# An antibody Fv against a Cro/CI family regulator

The starting design is an antibody Fv set against a Cro/CI family transcriptional regulator from Betaproteobacteria. Every structure here is a computed model, and every binding outcome is a prediction drawn from such models, not a measurement.

Target: MVRSHLVELMRRHYLKATELARLANVNRSTVAALTRDRATRVDLSALERICTVLGCGLGDLLEIVPDEPRQNDNPPTARAT

Starting design: VH: EVKLLESGPGLVAPSESLSITCTISGFSVTDNAISWIRQPPGKGLEWLGVINIFGSTYFNSLFKSRLSITRDNSKSQVFLEMDSLQTDDTAMYYCAKAYVREDNLYWGQGTSVTVSS VL: EIVMTQSPKFMSTSIGDRVNITCKATQNVYNDVTWYQQKPGQSPQALIFLASERNTGVPARFTGSGSGTDFTLTINNVKSEDLADYFCLQLDSLPHTFGSGTKLEIK

The two are predicted to dock like this:
Amino acid sequence: MVRSHLVELMRRHYLKATELARLANVNRSTVAALTRDRATRVDLSALERICTVLGCGLGDLLEIVPDEPRQNDNPPTARAT
Amino acid sequence: EVKLLESGPGLVAPSESLSITCTISGFSVTDNAISWIRQPPGKGLEWLGVINIFGSTYFNSLFKSRLSITRDNSKSQVFLEMDSLQTDDTAMYYCAKAYVREDNLYWGQGTSVTVSS
Amino acid sequence: EIVMTQSPKFMSTSIGDRVNITCKATQNVYNDVTWYQQKPGQSPQALIFLASERNTGVPARFTGSGSGTDFTLTINNVKSEDLADYFCLQLDSLPHTFGSGTKLEIK
Repeated sequence: MVRSHLVELMRRHYLKATELARLANVNRSTVAALTRDRATRVDLSALERICTVLGCGLGDLLEIVPDEPRQNDNPPTARAT
Repeated sequence: EVKLLESGPGLVAPSESLSITCTISGFSVTDNAISWIRQPPGKGLEWLGVINIFGSTYFNSLFKSRLSITRDNSKSQVFLEMDSLQTDDTAMYYCAKAYVREDNLYWGQGTSVTVSS
Repeated sequence: EIVMTQSPKFMSTSIGDRVNITCKATQNVYNDVTWYQQKPGQSPQALIFLASERNTGVPARFTGSGSGTDFTLTINNVKSEDLADYFCLQLDSLPHTFGSGTKLEIK
């Protein structure tokens, strides 16, 4: 899954979501979705503008993390041996 | 070397205004947020407010109506102003470089302000 | 705003003892809690960052633990130089808020 670090980055810069949205010229709903890890689609230009305001790379903002196993999911095949 | 040095009036009469200067060296005032904190005698610490690198300010709601934080980038200075002082505003006042990873938060030495007639 | 409830307010202990100081937040602050030591007549100095990361030069007998809402500073093998006030600070949300402090005396 993709995890957003936007909350941590905003704290580090003492930025509220409304201020970041204004400075980056993005919708407040885009910022809100990223702060709650609910974004499934984000405009690449919006991501670039957010990173520019925060002075960070895209990899600082977004991280691929391992999914948790689902309750009824089978374990990975390699571990089932 | 990172340094923050507070300079204030020492003694202020009730109902007057307070102005404290934080003079900064070893880092840029535009690259780091600066917080203001106070400690009344024999009491705990109170966070007053912050100015972020973009110049926006945020204040503790208990003090919001009386506080102003500004900066002068060319002098490497941040200013705290507080209106309508009363005796319970007597405290040690600190500026601090906001939240820095493993190097500590860098607090100034503080400046004592006494509100008395 | 987030309230940090710190306890105990006062503690008297003996050299060599183990001391626990707690802070409880009124809402999730993740791991964004810093513990400070303030020796008499000095400015506060950070001991522990991000709930559990020891600052450079801080003795290993100081440890931090917890996440979310419950945080603990532990002092193992208390020494006479540990006489100080201790407090937590949450850095998750504005306004930042301090715990009320713990005065540690050494018997």

Heavy-chain residues carry the prefix H:, light-chain residues carry L:, and residues without a prefix belong to the target. Numbering runs sequentially along each chain, not by an antibody scheme.

The Fv sits around Y14, a tyrosine in a target loop. H:A33, H:V50, H:N52, H:A98, L:L94 and L:H96 pack against it, while H:N52 hydrogen-bonds to its backbone and L:H96 to its side chain. On one flank, H:F54 rests on L15, L23 and V53, H:Y58 lies against K16, and H:S56 and H:Y58 hydrogen-bond to E19. On the other, L:D32 and L:D92 form salt bridges with R11.

Each trial alters the incumbent, the best design so far, and is compared with it.

## CDR-H3 and the walls around Y14

Trial 1 makes the change H:E102R, and the interface is predicted to bind better. The glutamate in CDR-H3 has no stable contact, and the arginine only grazes R12. The pose shifts, however, and H:V100 comes to pack on H13. Since a positive charge is an unlikely partner for R12, the benefit is probably indirect, perhaps through the placement of the loop. H:E102R is carried forward.

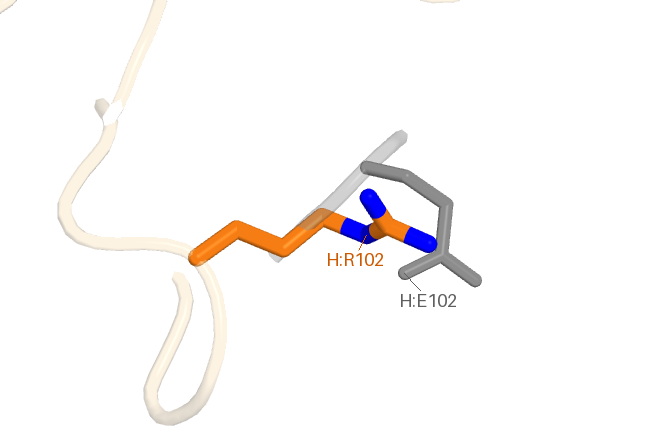
H:E102R, with the old binder laid onto the new pose, the old side chain gray and the new one orange; target residues, blue in these close-ups, are too distant to be drawn here. Each close-up shows one of several predicted models, with close polar atoms joined by dashes; only those that persist from model to model count as bonds in the text.

Trial 2 combines H:A33L and H:Y58F. Of the incumbent and this variant, the better predicted binder is the incumbent, by far. H:A33 in CDR-H1 packs on Y14, and H:Y58 in CDR-H2 packs on Y14 and K16 and hydrogen-bonds to E19. The variant has no reliable pose. Leucine may crowd Y14, and phenylalanine lacks the hydroxyl for E19, but the two effects cannot be separated.

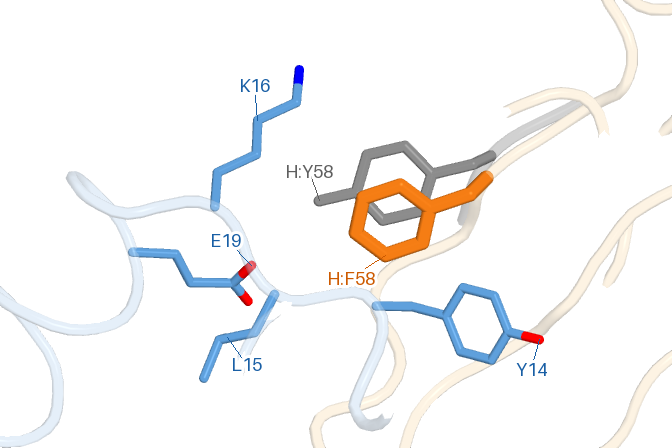
H:Y58F, laid onto the incumbent's pose, with target Y14, L15, K16 and E19.

Trial 3 tests H:V100Y, and the variant is expected to bind much less strongly. The valine packs on H13, whereas with tyrosine the complex cannot be modelled with confidence. This change comes alone, so the loss belongs to it. A compact valine plausibly fits against the target helix where a large ring cannot.

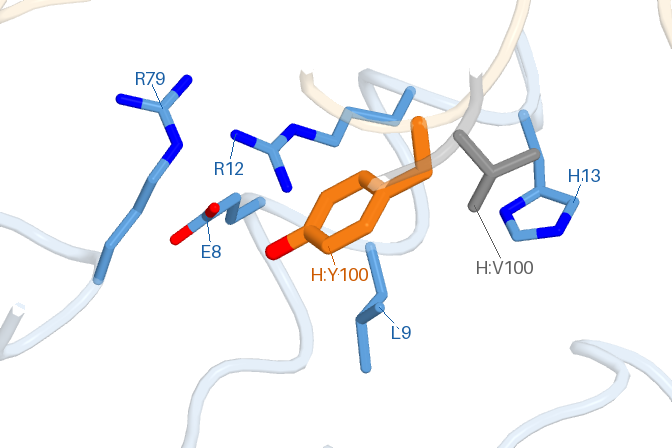
H:V100Y, laid onto the incumbent's pose, with target L9, R12 and H13 among the residues drawn.

Trial 4 pairs H:R101K with L:L94G, which is expected to weaken the complex greatly. H:R101 lightly touches R12, G55, C56 and D60, and L:L94 in CDR-L3 packs on Y14. No dependable pose remains. Lysine keeps the charge but loses arginine's broad hydrogen-bonding tip, while glycine removes a hydrophobic wall beside Y14. Either could be responsible.

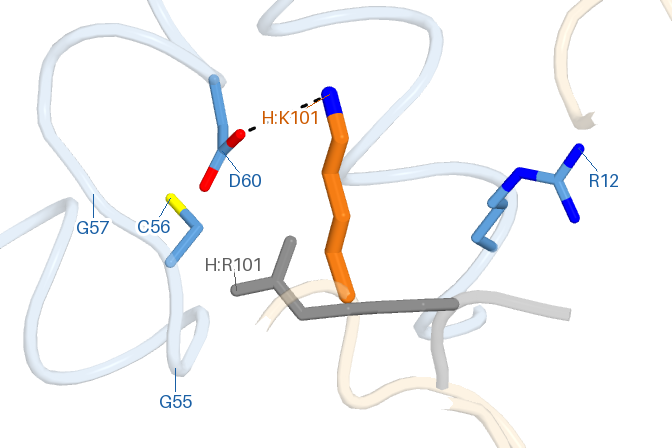
H:R101K with target R12, G55, C56, G57 and D60.

Trial 5 introduces H:V50K and H:D103Y. Compared with the incumbent, this binder shows a large loss of predicted affinity. H:V50 packs on Y14 and H:D103 forms a salt bridge with R11, but the variant's placement is too uncertain to read. The pair puts a long, charged side chain at a packing position and removes an acid from beside an arginine, both plausible costs.

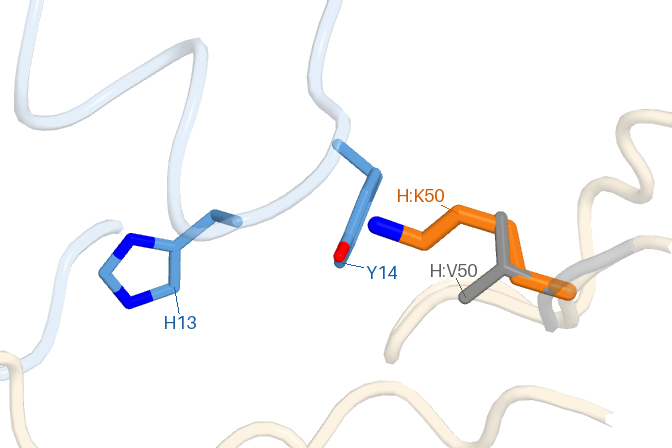
H:V50K, laid onto the incumbent's pose, with target H13 and Y14.

## CDR-L3 and its neighbors

Trial 6 makes H:A98S and L:D92E, and the modelled interface binds better. Serine at H:98 brushes Y14 just as alanine does. L:D92 is by now only marginally in contact with R11, while the longer glutamate packs on R79 and forms a salt bridge with it. That reach may explain the gain, although neither change is tested alone and R79 lies near the target's C-terminus, which may be mobile. Both changes enter the incumbent.

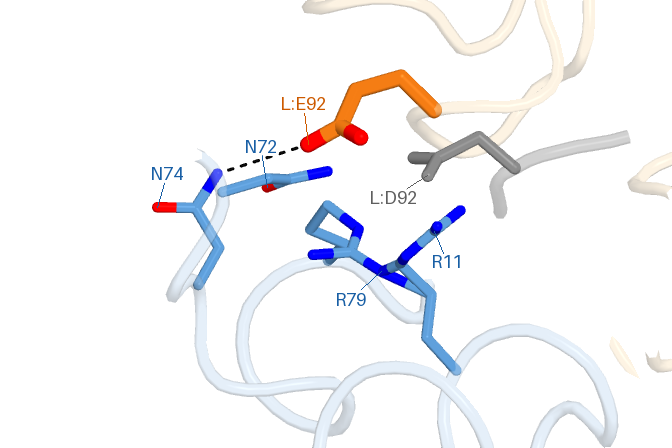
L:D92E with target R11, N72, N74 and R79.

Trial 7 changes adjacent CDR-L3 residues, L:S93T and L:L94F. Of the two designs, the incumbent is predicted to be much the better binder. L:S93 has no lasting contact, L:L94 packs on Y14, and the variant finds no convincing pose. Both glycine and phenylalanine at L:94 have now accompanied large losses. This suggests that leucine is a good size for the space, though each replacement comes with a second change.

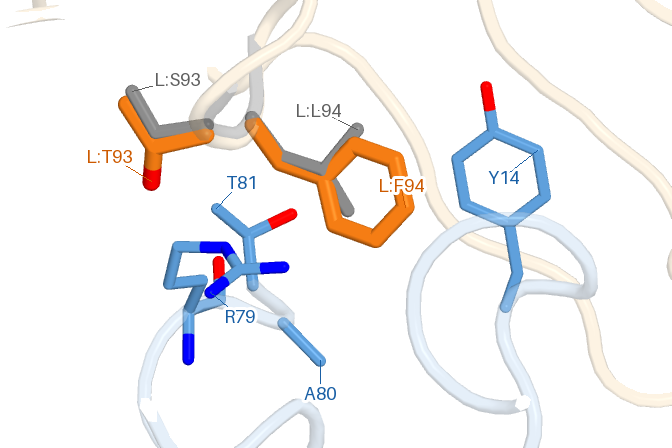
L:L94F and L:S93T, laid onto the incumbent's pose, with target Y14, R79, A80 and T81.

## CDR-H2 and the charged side chains around Y14

Trial 8 combines H:N52G and H:V100I, and the variant is predicted to bind far less strongly. In the incumbent, H:N52 packs on Y14 and hydrogen-bonds to both its backbone and E19. H:V100 packs on H13 and makes a backbone hydrogen bond to R12. The variant yields no trustworthy pose. Glycine cannot supply asparagine's side-chain bonds, and even isoleucine's extra carbon may be too much at H:100.

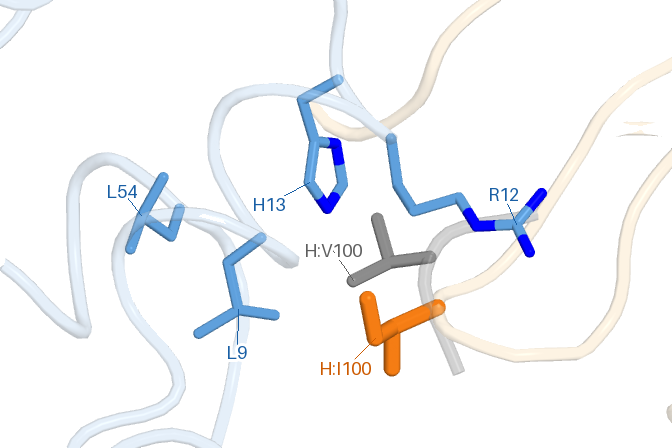
H:V100I with target L9, R12, H13 and L54.

Trial 9 tests H:S56T, which is expected to weaken the complex substantially. Threonine keeps serine's hydrogen bond to E19, so the local contact does not explain the result. The pose shifts: L:D32 gains a salt bridge with R12, but H:V100 loses its backbone bond to that residue. In this background, an added methyl group in CDR-H2 seems to disturb the fit some distance away.

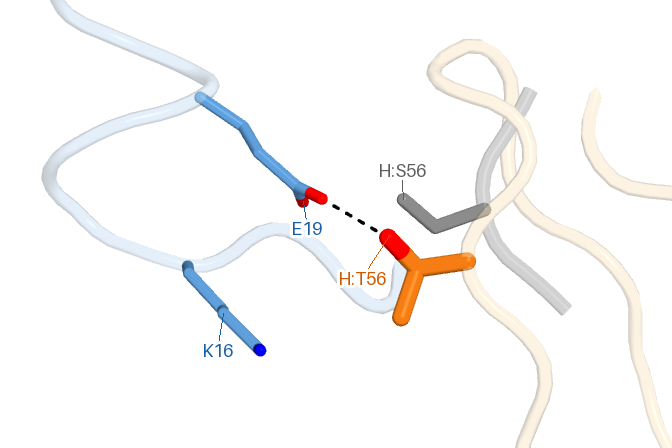
H:S56T with target K16 and E19.

Trial 10 brings H:D103L and L:D32I, and the binder shows a loss of predicted affinity relative to the incumbent. Leucine packs on R12, which H:D103 only skims. Isoleucine in CDR-L1, however, gives up the L:D32 salt bridge with R11 and makes no stable contact.

The pose also moves. H:F54 replaces H:I53 against L15, H:Y58 gains hydrogen bonds to E19 and the Y14 backbone, and H:N52 loses its Y14 packing and its bond to E19. Exchanging both acids for hydrophobic residues probably suits this arginine-rich patch poorly.

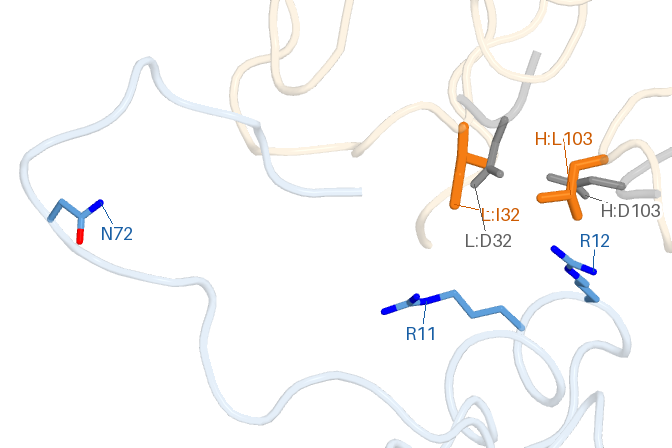
L:D32I and H:D103L with target R11, R12 and N72.

Trial 11 makes H:N52R and L:Y30G, and the interface is predicted to bind much worse. L:Y30 has no persistent contact, whereas H:N52 links Y14 to E19. No pose can be assigned with confidence. Arginine could in principle pair with E19, but it is probably too long for asparagine's place. Glycine might also loosen CDR-L1, and this trial cannot tell the two apart.

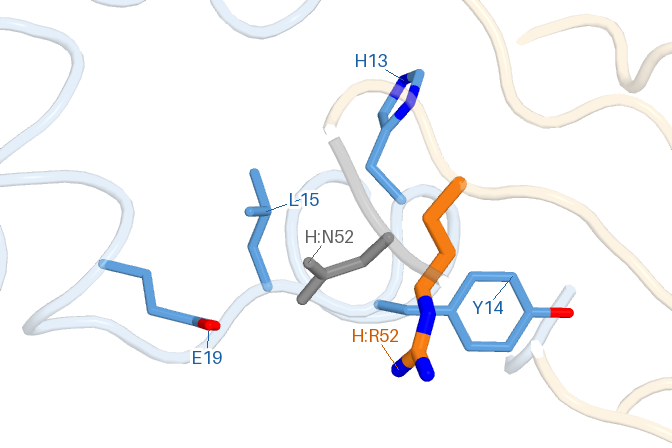
H:N52R with target H13, Y14, L15 and E19.

## The heavy chain along H13 and V53

Trial 12 pairs H:D31N with H:N104S. Between this variant and the incumbent, the better predicted binder is the variant. H:D31 in CDR-H1 hardly reaches H13. Asparagine makes a backbone hydrogen bond to H13, bonds to the backbone of T52 and V53, and packs on G55.

An amide can donate hydrogen bonds to the exposed carbonyls at a helix end, which a charged aspartate cannot. H:104 has no steady contact before or after, so H:D31N is the likelier contributor, though it is not isolated. Both changes are kept.

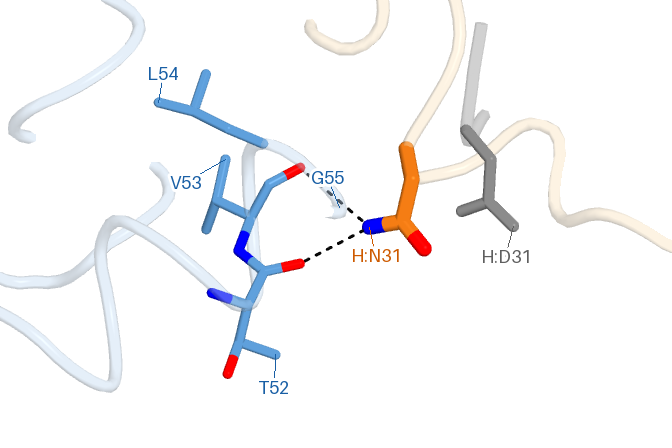
H:D31N with target T52, V53, L54 and G55.

Trial 13 combines H:V100M and L:L91S, and the variant is expected to bind far less strongly. H:V100 holds R12 and H13, L:L91 makes a backbone hydrogen bond to R11, and the variant has no well-defined pose. Serine retains the backbone atoms but may support CDR-L3 less well. Tyrosine, isoleucine and methionine at H:100 all appear in much poorer designs, consistent with limited room there, although only tyrosine is tested alone.

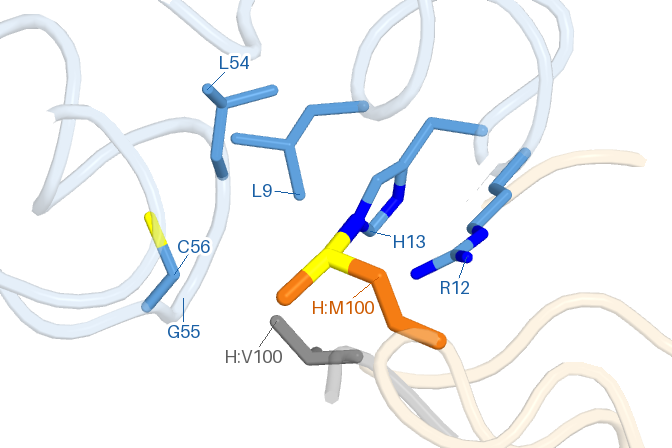
H:V100M with target L9, R12, H13, L54, G55 and C56.

Trial 14 makes H:I53L and H:Y58F in CDR-H2, a pair expected to weaken the complex sharply. Isoleucine packs on H13, L15, L23 and V53, while leucine only grazes H13 and L23. Phenylalanine preserves the H:58 packing on Y14. Nearby, H:N31 loses its contacts with T52, V53 and G55. The contacts suggest that isoleucine's branching matters in this hydrophobic patch, but H:Y58F, also present in trial 2, may share the cost.

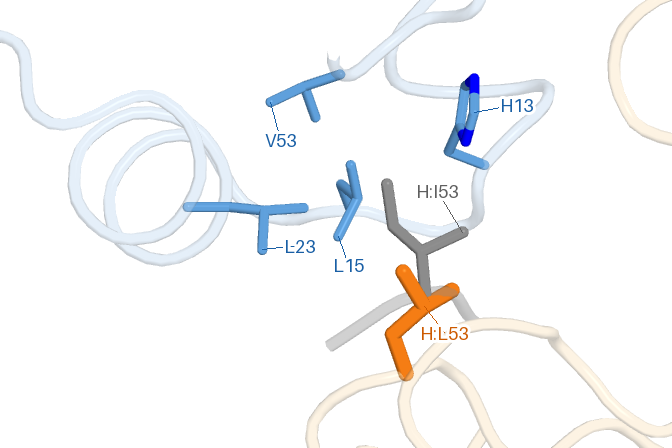
H:I53L with target H13, L15, L23 and V53.

## The rim of the interface

Trial 15 introduces H:S56T and H:Y99D, and the binder shows a gain in predicted affinity over the incumbent. Threonine again keeps the hydrogen bond to E19. H:Y99 in CDR-H3 just brushes R12, and aspartate makes no stable contact, so the contacts leave the gain unexplained.

Extra negative charge near R11 and R12 may help. H:S56T alone fares very poorly in trial 9, so either H:Y99D outweighs it or the changes from trial 12 alter its effect. Both new changes are carried forward.

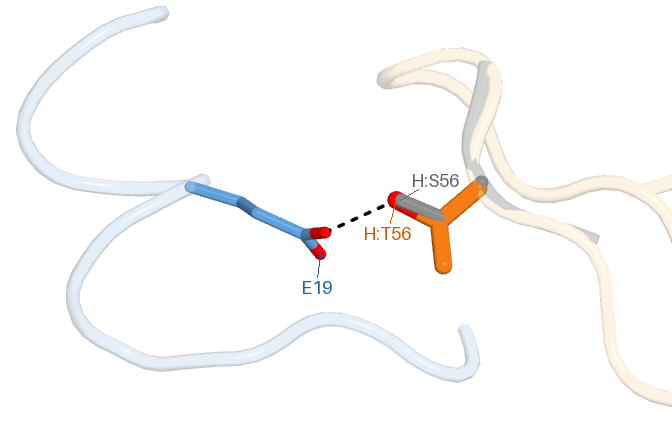
H:S56T with target E19.

Trial 16 makes H:L105F and L:D32S, and the interface is predicted to bind about as well as before. Phenylalanine in CDR-H3 just reaches Y14, where leucine has no steady contact. Serine loses the L:D32 salt bridge and only lightly touches R11 and R79, but L:E92 gains a salt bridge with R11. One acid seems able to cover for another, a replacement not seen in trial 10. The incumbent stays.

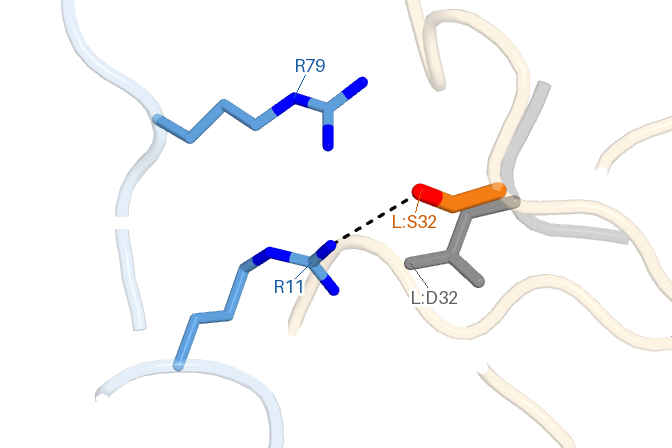
L:D32S with target R11 and R79.

Trial 17 tests L:Y30G alone. Neither the variant nor the incumbent is clearly the better predicted binder. Tyrosine and glycine both lack a stable target contact, so the ring appears dispensable. This points to H:N52R as the likely cause of the loss in trial 11, although the background differs. The incumbent is retained.

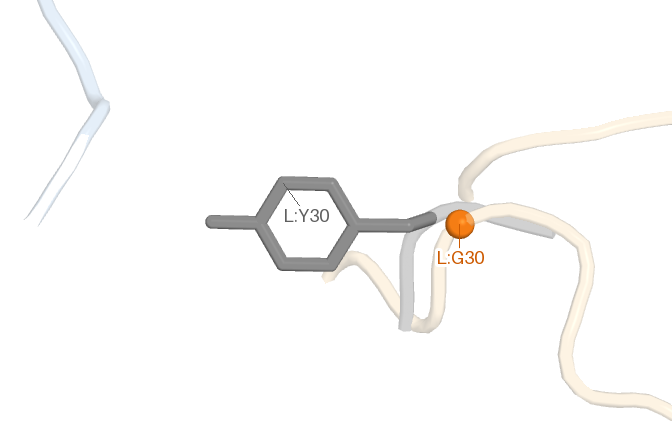
L:Y30G, with no target residue near enough to be drawn.

## What the target wants from a binder

The best design overall comes from trial 15. It carries H:D31N, H:S56T, H:A98S, H:Y99D, H:E102R, H:N104S and L:D92E. Its interface is modelled with confidence, and it is predicted to bind far better than the start.

Final design: VH: EVKLLESGPGLVAPSESLSITCTISGFSVTNNAISWIRQPPGKGLEWLGVINIFGTTYFNSLFKSRLSITRDNSKSQVFLEMDSLQTDDTAMYYCAKSDVRRDSLYWGQGTSVTVSS VL: EIVMTQSPKFMSTSIGDRVNITCKATQNVYNDVTWYQQKPGQSPQALIFLASERNTGVPARFTGSGSGTDFTLTINNVKSEDLADYFCLQLESLPHTFGSGTKLEIK

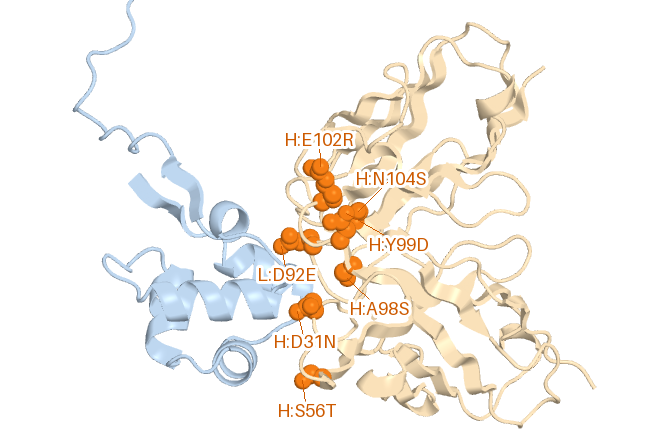
The whole final complex, with the target pale blue, the binder pale orange and the side chains that differ from the start shown as orange spheres.

The predictions favor a close-fitting enclosure for Y14: small H:A33, aliphatic H:V50 and L:L94, aromatic H:Y58, and hydrogen bonds from H:N52 and L:H96. Beside it, they favor H:I53 against L15, L23 and V53, with H:F54 on E19, R22 and L23. A compact valine suits H:100, against L9, R12 and H13.

Among polar contacts, the models favor an amide at H:31 for the T52 and V53 backbone. E19 takes hydrogen bonds from H:N52 and a small hydroxyl residue at H:56, where the value of threonine depends on context. Charges are complementary: H:D103 pairs with R11 and R12, L:D32 with R11, and H:R101 with D60, while the L:L91 backbone also holds R11. The L:E92 bridge to R79 is absent from the final model and should not be relied on.

The predictions argue against enlarging H:100, resizing or charging the residues around Y14, and stripping acids from the R11 and R12 patch without a replacement. Much of that evidence comes from paired changes, so it is firmer for regions than for single residues. Even swaps that look conservative can accompany large predicted losses, and a change that makes little contact can still move the whole pose.